# Fitting a minibinder to a methionine synthase activation domain

A tyrosine flanked by two glycines marks this site on the activation domain of vitamin B12 dependent methionine synthase from Faecalicoccus. A 92-residue minibinder started with its second helix against that tyrosine's loop, while its third helix met residues near both ends of the target chain.

Target: MIQVNEKEVYRYLGYRNQTPDASILEQIQSCMEQMQQCTPKFVMKEFDLKQCGEDLYFSSVHIHSKDLSKNLKGCEKIVCLATTLGIVPDRLIARANIQNKAQSVILQALGCAMIEAYTDQINEQIKIDARQRGYCCRPRYSCGYGDCALAHQRDFIRILDMPKTIGVTLTQGDLMVPYKSVTAMIGLTREANQDLAGSCQQCEKTDCMYRKG

Starting binder: DREEREAREVLQRMARRGGMSRSQFIESIQALSAGDEDAVLNHLALAIFPLLNSGKLDEKQRREARRIYDMIENRDDFARVIRELAEFLREM

Computed backbone of the complex, before any changes:
Amino acid sequence: MIQVNEKEVYRYLGYRNQTPDASILEQIQSCMEQMQQCTPKFVMKEFDLKQCGEDLYFSSVHIHSKDLSKNLKGCEKIVCLATTLGIVPDRLIARANIQNKAQSVILQALGCAMIEAYTDQINEQIKIDARQRGYCCRPRYSCGYGDCALAHQRDFIRILDMPKTIGVTLTQGDLMVPYKSVTAMIGLTREANQDLAGSCQQCEKTDCMYRKG
Amino acid sequence: DREEREAREVLQRMARRGGMSRSQFIESIQALSAGDEDAVLNHLALAIFPLLNSGKLDEKQRREARRIYDMIENRDDFARVIRELAEFLREM
């Protein structure tokens, strides 16, 4: 069961600091019941991390990224994580696009909130396990963020065997299928994580939306 | 190709400024790479809509954001939507 932050769903639907009316709440509840039919899956592997300036090496992967290197500074291990809600959300959204546009919007918002919540849940377990081994975790980082190339999604498919383990593939153009899927890198360090709050991982605070740069 | 690069920059800028969750951003960037402009527009609409009521925009900015949102909902030309968004974010 995925615990969804209802306030986050409301925000995606445009209800800033407001509760939707009863009709909308009923539609959200109905959509949520449908979305809970999904069977979320994850896979992860931990690797030793070698960092040379702005170049990162782990497993058979090489990434050149200034932004990722800053995130991974001081880390000696890296967890590669992939999560998915499976095909159910994709099917529900596709059907709603044809039959009920309002439900399609709600289902999209729920899908985004649910995959983030599921990934947070797995991330928290990783943090608990790492702490027992004397490690702190950096905020998770995904390919495509900053100057980290999206093409590195292909490395995740390979190193995690994502098609076999969680049923996630890349189509032409590097699109993950099913769509409600996430890949992430989580650095492990023995240093205190003084800057965990500084990541752009903003899912629950309204004052962080569209912050000035 | 040039159009795709501009759209990627807009998506990256929105994500860095907290307008998109990690999953919205990744799904959007993948859709863009696959040429699925409709999917990109859907995620852009989802990202912009909360901004209209956020209280972070002055009156002129709110009118501009609303106009862009309407262009997206009307499925106006993709390249034009991207250019309008790029300019809006630059001025914001």

Structures and outcomes alike were computed, not measured, with each verdict reflecting how a prediction model scored the variant's interface. Every trial made substitutions in the current lead, the best binder so far.

## Helix 2 and its flanking helices

Trial 1 put alanine in place of Arg22, serine in place of Glu27, methionine in place of Ile29 and isoleucine in place of Gln30, all in helix 2. The set was predicted to impair binding. Glu27 had formed a salt bridge with target Lys180, and Gln30 had hydrogen-bonded to target Gln153 and the Met176 backbone. Isoleucine's side chain cannot make such bonds, but the variant could not be placed reliably, leaving the cause uncertain.

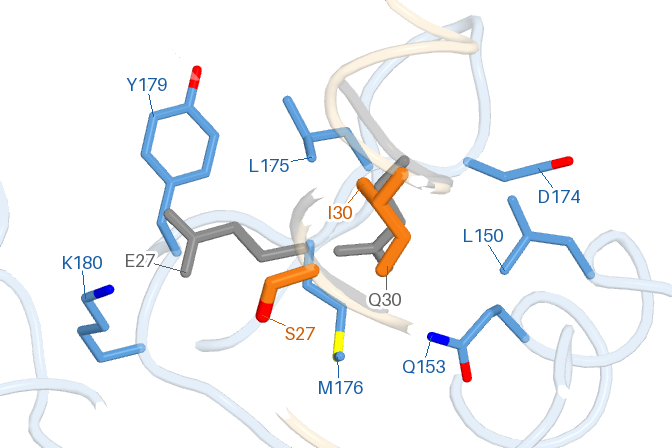
Isoleucine in place of Gln30 and serine in place of Glu27 near target Gln153, Met176 and Lys180, with old side chains gray, new ones orange and target residues blue. Throughout, dashed lines are the polar contacts of just the one model drawn; the description keeps to bonds found in a majority of the models.

Trial 2 combined lysine in place of Gln12, tryptophan in place of Arg17, phenylalanine in place of Gln24 and leucine in place of Asn42, across helices 1 to 3. This was expected to be a weaker binder. Arg17 had held target Tyr210 and Arg211, and Gln24 had rested against target Cys112. Bulky rings may have fitted poorly, though no dependable pose emerged.

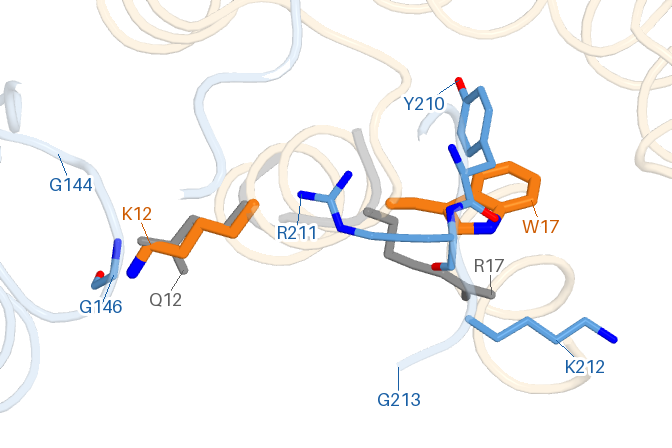
Tryptophan in place of Arg17 and lysine in place of Gln12, overlaid on the earlier pose near target Gly144, Tyr210 and Arg211.

Trial 3 placed valine at Gln24 and glutamate at Ser33 in helix 2, with aspartate in place of Ser54 and glutamate in place of Lys56 around the end of helix 3. The model found it far less likely to bind. Lys56 had hydrogen-bonded to the target backbone at Asp207 and Met209. Glutamate's side chain cannot donate those bonds and might repel Asp207, but the new arrangement was unresolved.

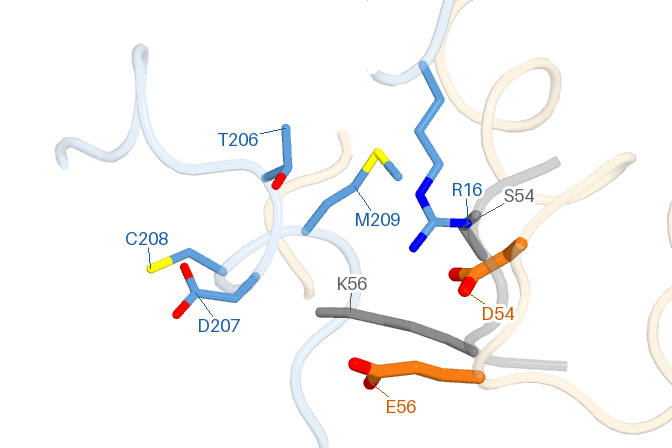
Glutamate in place of Lys56 and aspartate in place of Ser54, overlaid on the earlier pose near target Arg16, Asp207 and Met209.

## Facing the target's strands

Trial 4 introduced glutamine in place of Ile26 in helix 2 and phenylalanine in place of Leu46 in helix 3. The pair was predicted to improve binding greatly, and both were kept. Ile26 had leaned on target Ser142 and Tyr145, whereas glutamine reached target Met176 and hydrogen-bonded to Thr183's side chain and backbone. Phe46 retained leucine's contact with target Tyr12 and added Gln108, Ala109 and Cys112. Both the polar pairing and the broader ring plausibly helped.

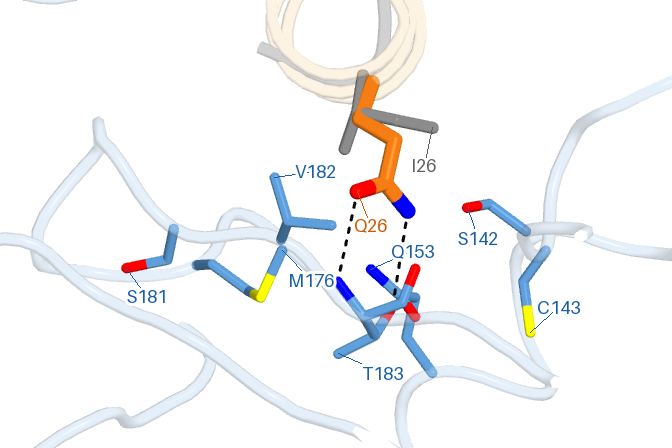
Glutamine in place of Ile26, beside target Ser142, Met176 and Thr183.

Trial 5 put isoleucine back in place of Gln26, with asparagine in place of Arg17 and alanines in place of Glu9 and Glu84. It was far inferior by the score. Isoleucine returned to target Ser142 and Tyr145, giving up the Thr183 bonds, and binder Gln30 lost its bond to target Met176. The other substituted positions had made little or no contact, pointing toward Gln26 as the important loss.

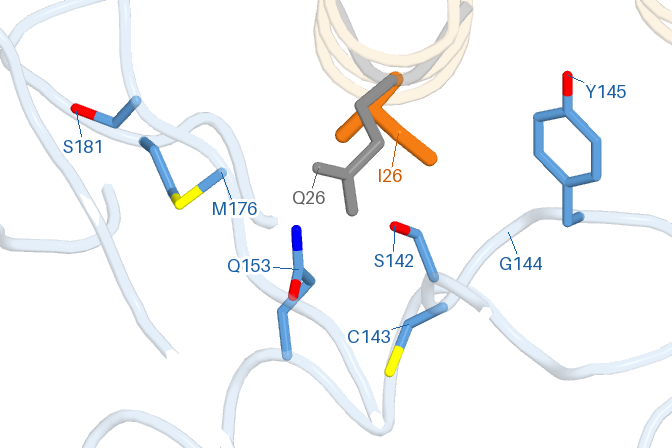
Isoleucine in place of Gln26, beside target Ser142, Tyr145 and Met176.

With glutamate in place of Arg8 in helix 1 and methionine in place of Glu27, trial 6 was expected to be a much stronger binder and became the current lead. Position 27 traded its salt bridge for packing against target Cys112, Ile115 and Lys180, while Glu8 only grazed target Gly144. Binder Gln26 also gained a bond to the target's Cys143 backbone. A flexible, nonpolar side chain may suit this patch, since even lysine offers a hydrocarbon stem to lie against.

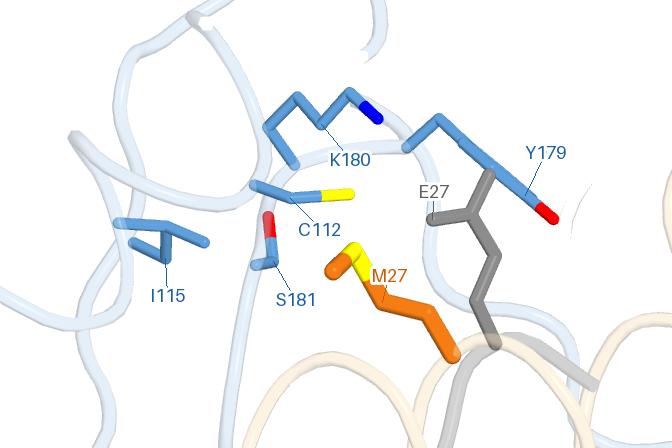
Methionine in place of Glu27, among target Cys112, Ile115 and Lys180.

Trial 7 tested aspartate in place of Met27 and glutamate in place of Ser33, which were predicted to be severely damaging. The substitutions removed methionine's packing surface and the serine that had bonded to the target's Gly173 backbone. A short, charged group probably sits badly beside target Ile115, although the binder's placement was too uncertain to confirm this.

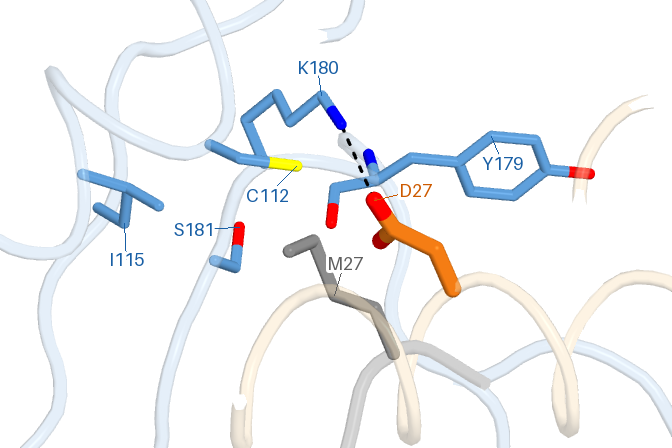
Aspartate in place of Met27, with target Cys112, Ile115 and Lys180.

## Along the target's helices

In trial 8, lysine in place of Arg16 in helix 1 and leucine in place of Pro50 in helix 3 were predicted to impair binding sharply. Proline had nestled against target Arg11 and Met209, but leucine only brushed Arg11. Position 16 stayed marginal, while binder Met14 and Arg17 lost contacts with the target's tail around Tyr210. Losing that hold without compensation may explain the drop.

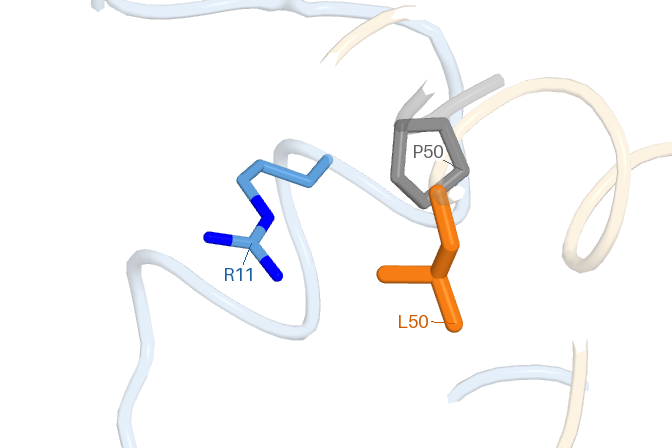
Leucine in place of Pro50 near target Arg11, with the old binder overlaid on the new pose.

Trial 9 again used leucine in place of Pro50, now with lysine in place of Ser21, just before helix 2, and leucines in place of Gln24 and Asn42. The combination was predicted to be advantageous, and all four were carried forward.

The binder shifted, again shedding tail contacts. Lys21 replaced serine's hydrogen bond to target Tyr12 with a salt bridge to target Glu8. Leu24 settled on target Cys112, Leu42 exchanged a hydrogen bond with target Gln108 for packing, and Leu50 met target Arg11 and Tyr12. Leu42 and Leu50 had both appeared in rejected variants, so a losing set need not condemn each member.

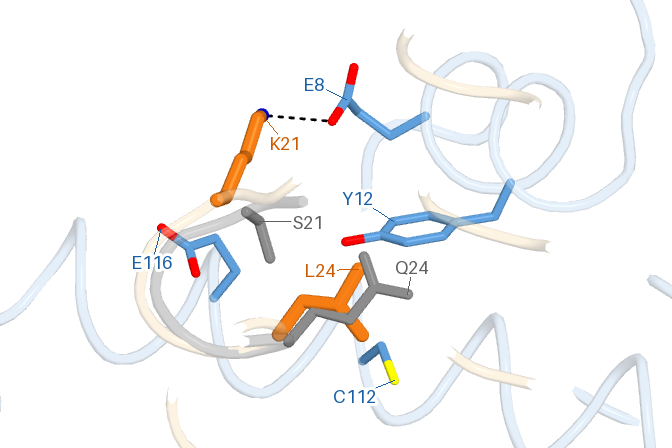
Lysine in place of Ser21 and leucine in place of Gln24, near target Glu8, Tyr12, Cys112 and Glu116.

Trial 10 paired aspartate in place of Met27 with alanine in place of Arg62 in helix 4. Binding became far less likely, by the model, and no trustworthy pose was found. Arg62 had made no lasting target contact, so suspicion again fell on losing methionine's fit against target Cys112 and Ile115.

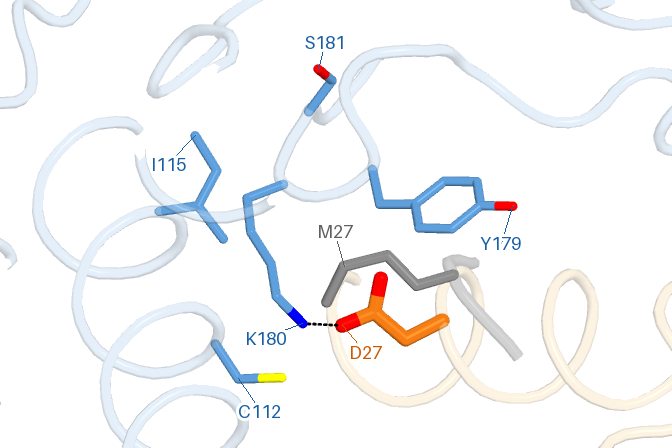
Aspartate in place of Met27, beside target Cys112, Ile115 and Tyr179.

## Between the tyrosine loop and the helices

Trial 11 brought lysine in place of Arg22, histidine in place of Phe25, phenylalanine in place of Ala34 and tryptophan in place of Phe46. The result was inferior by the score. In a shifted pose, position 22 lost its bond to the target's Arg140 backbone, His25 kept target Tyr145 but not Gly144, and Phe34 added target Tyr179. Tryptophan left the target's Gln108–Cys112 stretch for Glu8 and Arg11, perhaps being too large for phenylalanine's niche.

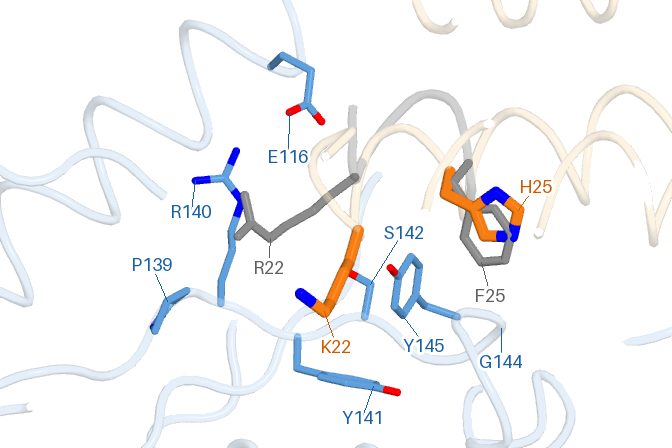
Lysine in place of Arg22 and histidine in place of Phe25, near target Arg140, Tyr141 and Tyr145.

Methionines in place of Leu24 and Gln26, in trial 12, were expected to make a much weaker binder. Met24 kept target Cys112 and added Tyr12. Met26 lay against target Ser142 and Val182 but lacked glutamine's bonds to Cys143 and Thr183, suggesting that filling this space was not enough. Binder Lys21 also lost its salt bridge.

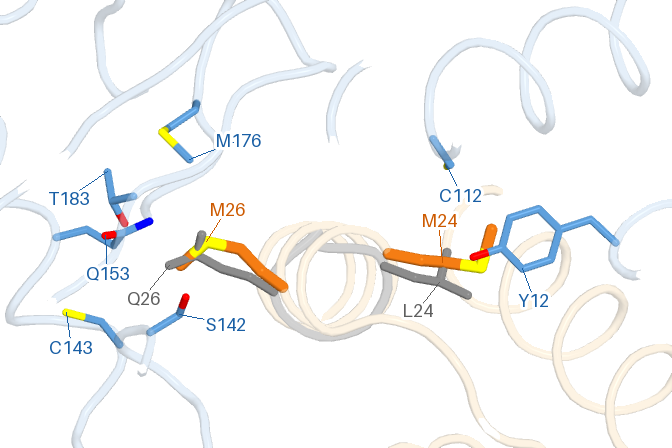
Methionines in place of Gln26 and Leu24, near target Cys112, Cys143 and Thr183.

Trial 13 put proline in place of Ser23, early in helix 2, and valine in place of Leu50. These were predicted to be tolerated, with little change, and the current lead stayed. Proline remained against target Glu116 without serine's hydrogen bonds, while valine kept target Tyr12 but released Arg11. Proline often fits a helix's first turn, which may have offset the lost bonds.

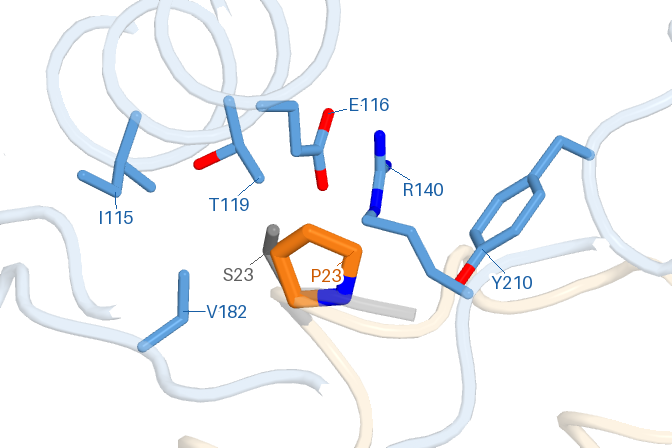
Proline in place of Ser23, beside target Ile115, Glu116 and Thr119.

Trial 14 tried valine in place of Leu42 and tyrosine in place of loop residue Arg75. The prediction was for heavily impaired binding. Valine still touched target Gln108 and added Ala109, while tyrosine removed a positive charge near target Lys101 and skimmed Val105. These local changes do not explain the outcome, though binder Lys21 lost its salt bridge to target Glu8.

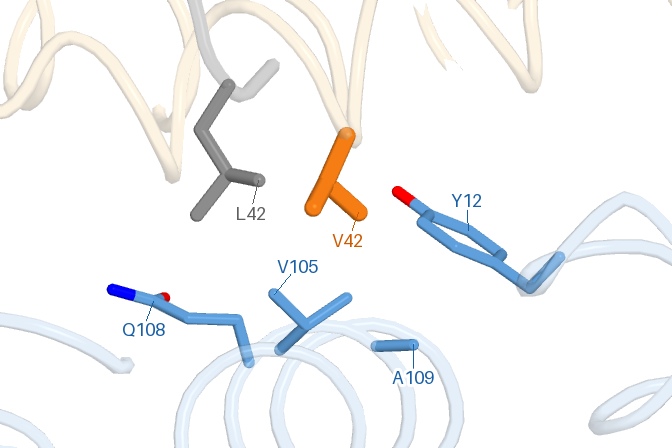
Valine in place of Leu42, near target Val105, Gln108 and Ala109.

## Helices 1 and 2 around the target's glycines

Trial 15 restored arginine in place of the binder's Glu8 and added asparagine in place of Gln12. It was about level by the score and was not adopted. Arg8 made no stable contact, and Asn12 kept the bond to the target's Gly146 backbone while losing Gly144 and Tyr145. This edge seemed forgiving, hinting that Met27 had mattered more than its partner in trial 6.

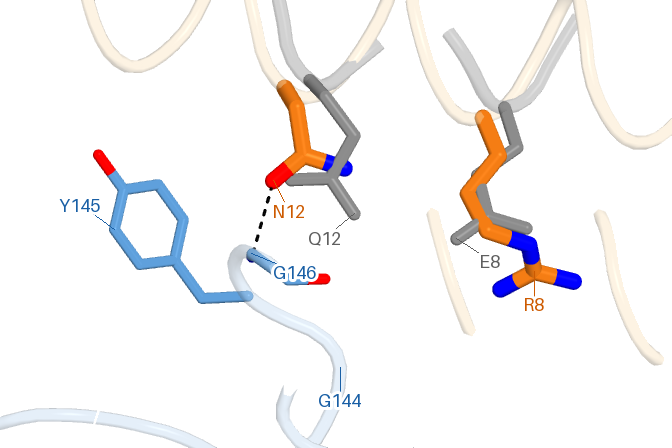
Asparagine in place of Gln12 and arginine in place of Glu8, near target Gly144, Tyr145 and Gly146.

Tyrosine in place of Leu24 and threonine in place of Ile29 made up trial 16, which was predicted to be highly damaging. Tyrosine kept target Cys112 and hydrogen-bonded to target Glu8, but binder Phe46 lost target Gln108 and Ala109, possibly through crowding. The smaller, more polar threonine scarcely reached target Leu150, where isoleucine had packed.

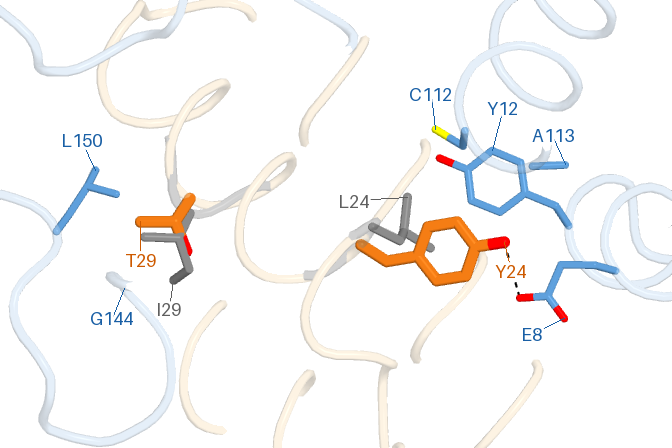
Tyrosine in place of Leu24 and threonine in place of Ile29, near target Glu8, Cys112 and Leu150.

Trial 17 combined phenylalanine in place of Lys21, threonine in place of Ser23, methionine in place of Phe25 and arginine in place of Gln30. By the model, it was much less likely to bind. The pose moved, the salt bridge to target Glu8 vanished, and position 25 let go of target Tyr145, though Thr23 still bonded to target Glu116. Arg30 bonded to the target backbone at Tyr179 and Ser181 instead of glutamine's partners. Binder Gln26 and Met27 also lost contacts, suggesting a disturbance along helix 2.

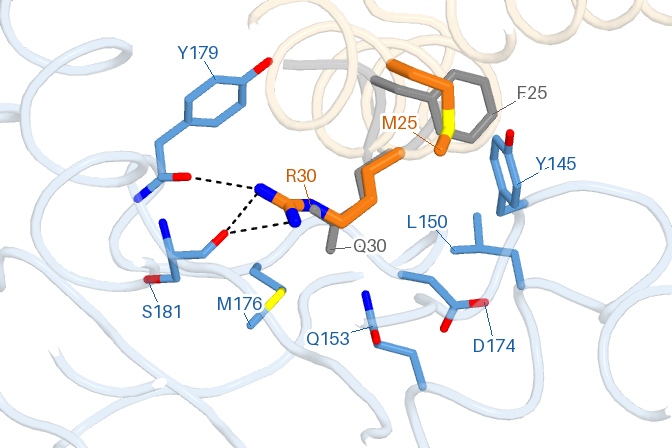
Arginine in place of Gln30 and methionine in place of Phe25, near target Tyr145, Met176, Tyr179 and Ser181.

## The whole interface

The best design was that of trial 9, which included the substitutions from trials 4 and 6. It was expected to be a far stronger binder than the starting design, and its interface was modelled with confidence.

Final binder: DREEREAEEVLQRMARRGGMKRSLFQMSIQALSAGDEDAVLLHLAFAIFLLLNSGKLDEKQRREARRIYDMIENRDDFARVIRELAEFLREM

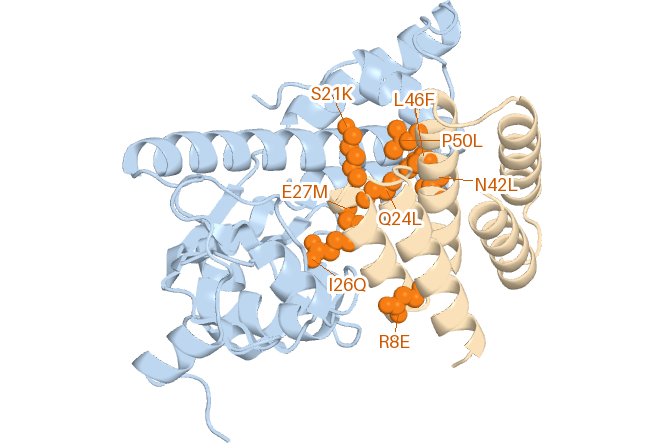
The final complex, with the target pale blue, the binder pale orange and side chains that differ from the start as orange spheres.

The predictions favored an interface carried by binder helix 2. Glutamine at 26 supplied hydrogen bonds to target Cys143 and Thr183, and glutamine at 30 to target Gln153 and Met176. Nonpolar side chains surrounded them: leucine at 24 and methionine at 27 by target Cys112, phenylalanine at 25 on target Tyr145, and isoleucine at 29 on target Leu150. Along the target's helices, the preferred design offered phenylalanine at 46, aliphatic residues at 42 and 50, and lysine at 21 facing target Glu8. Binder positions 8, 12 and 23 allowed some latitude.

Because substitutions always came in groups, these individual preferences remain inferences. The predictions argued most consistently against aspartate at 27 and a nonpolar side chain at 26, and more tentatively against aromatic rings at 24 or tryptophan at 46.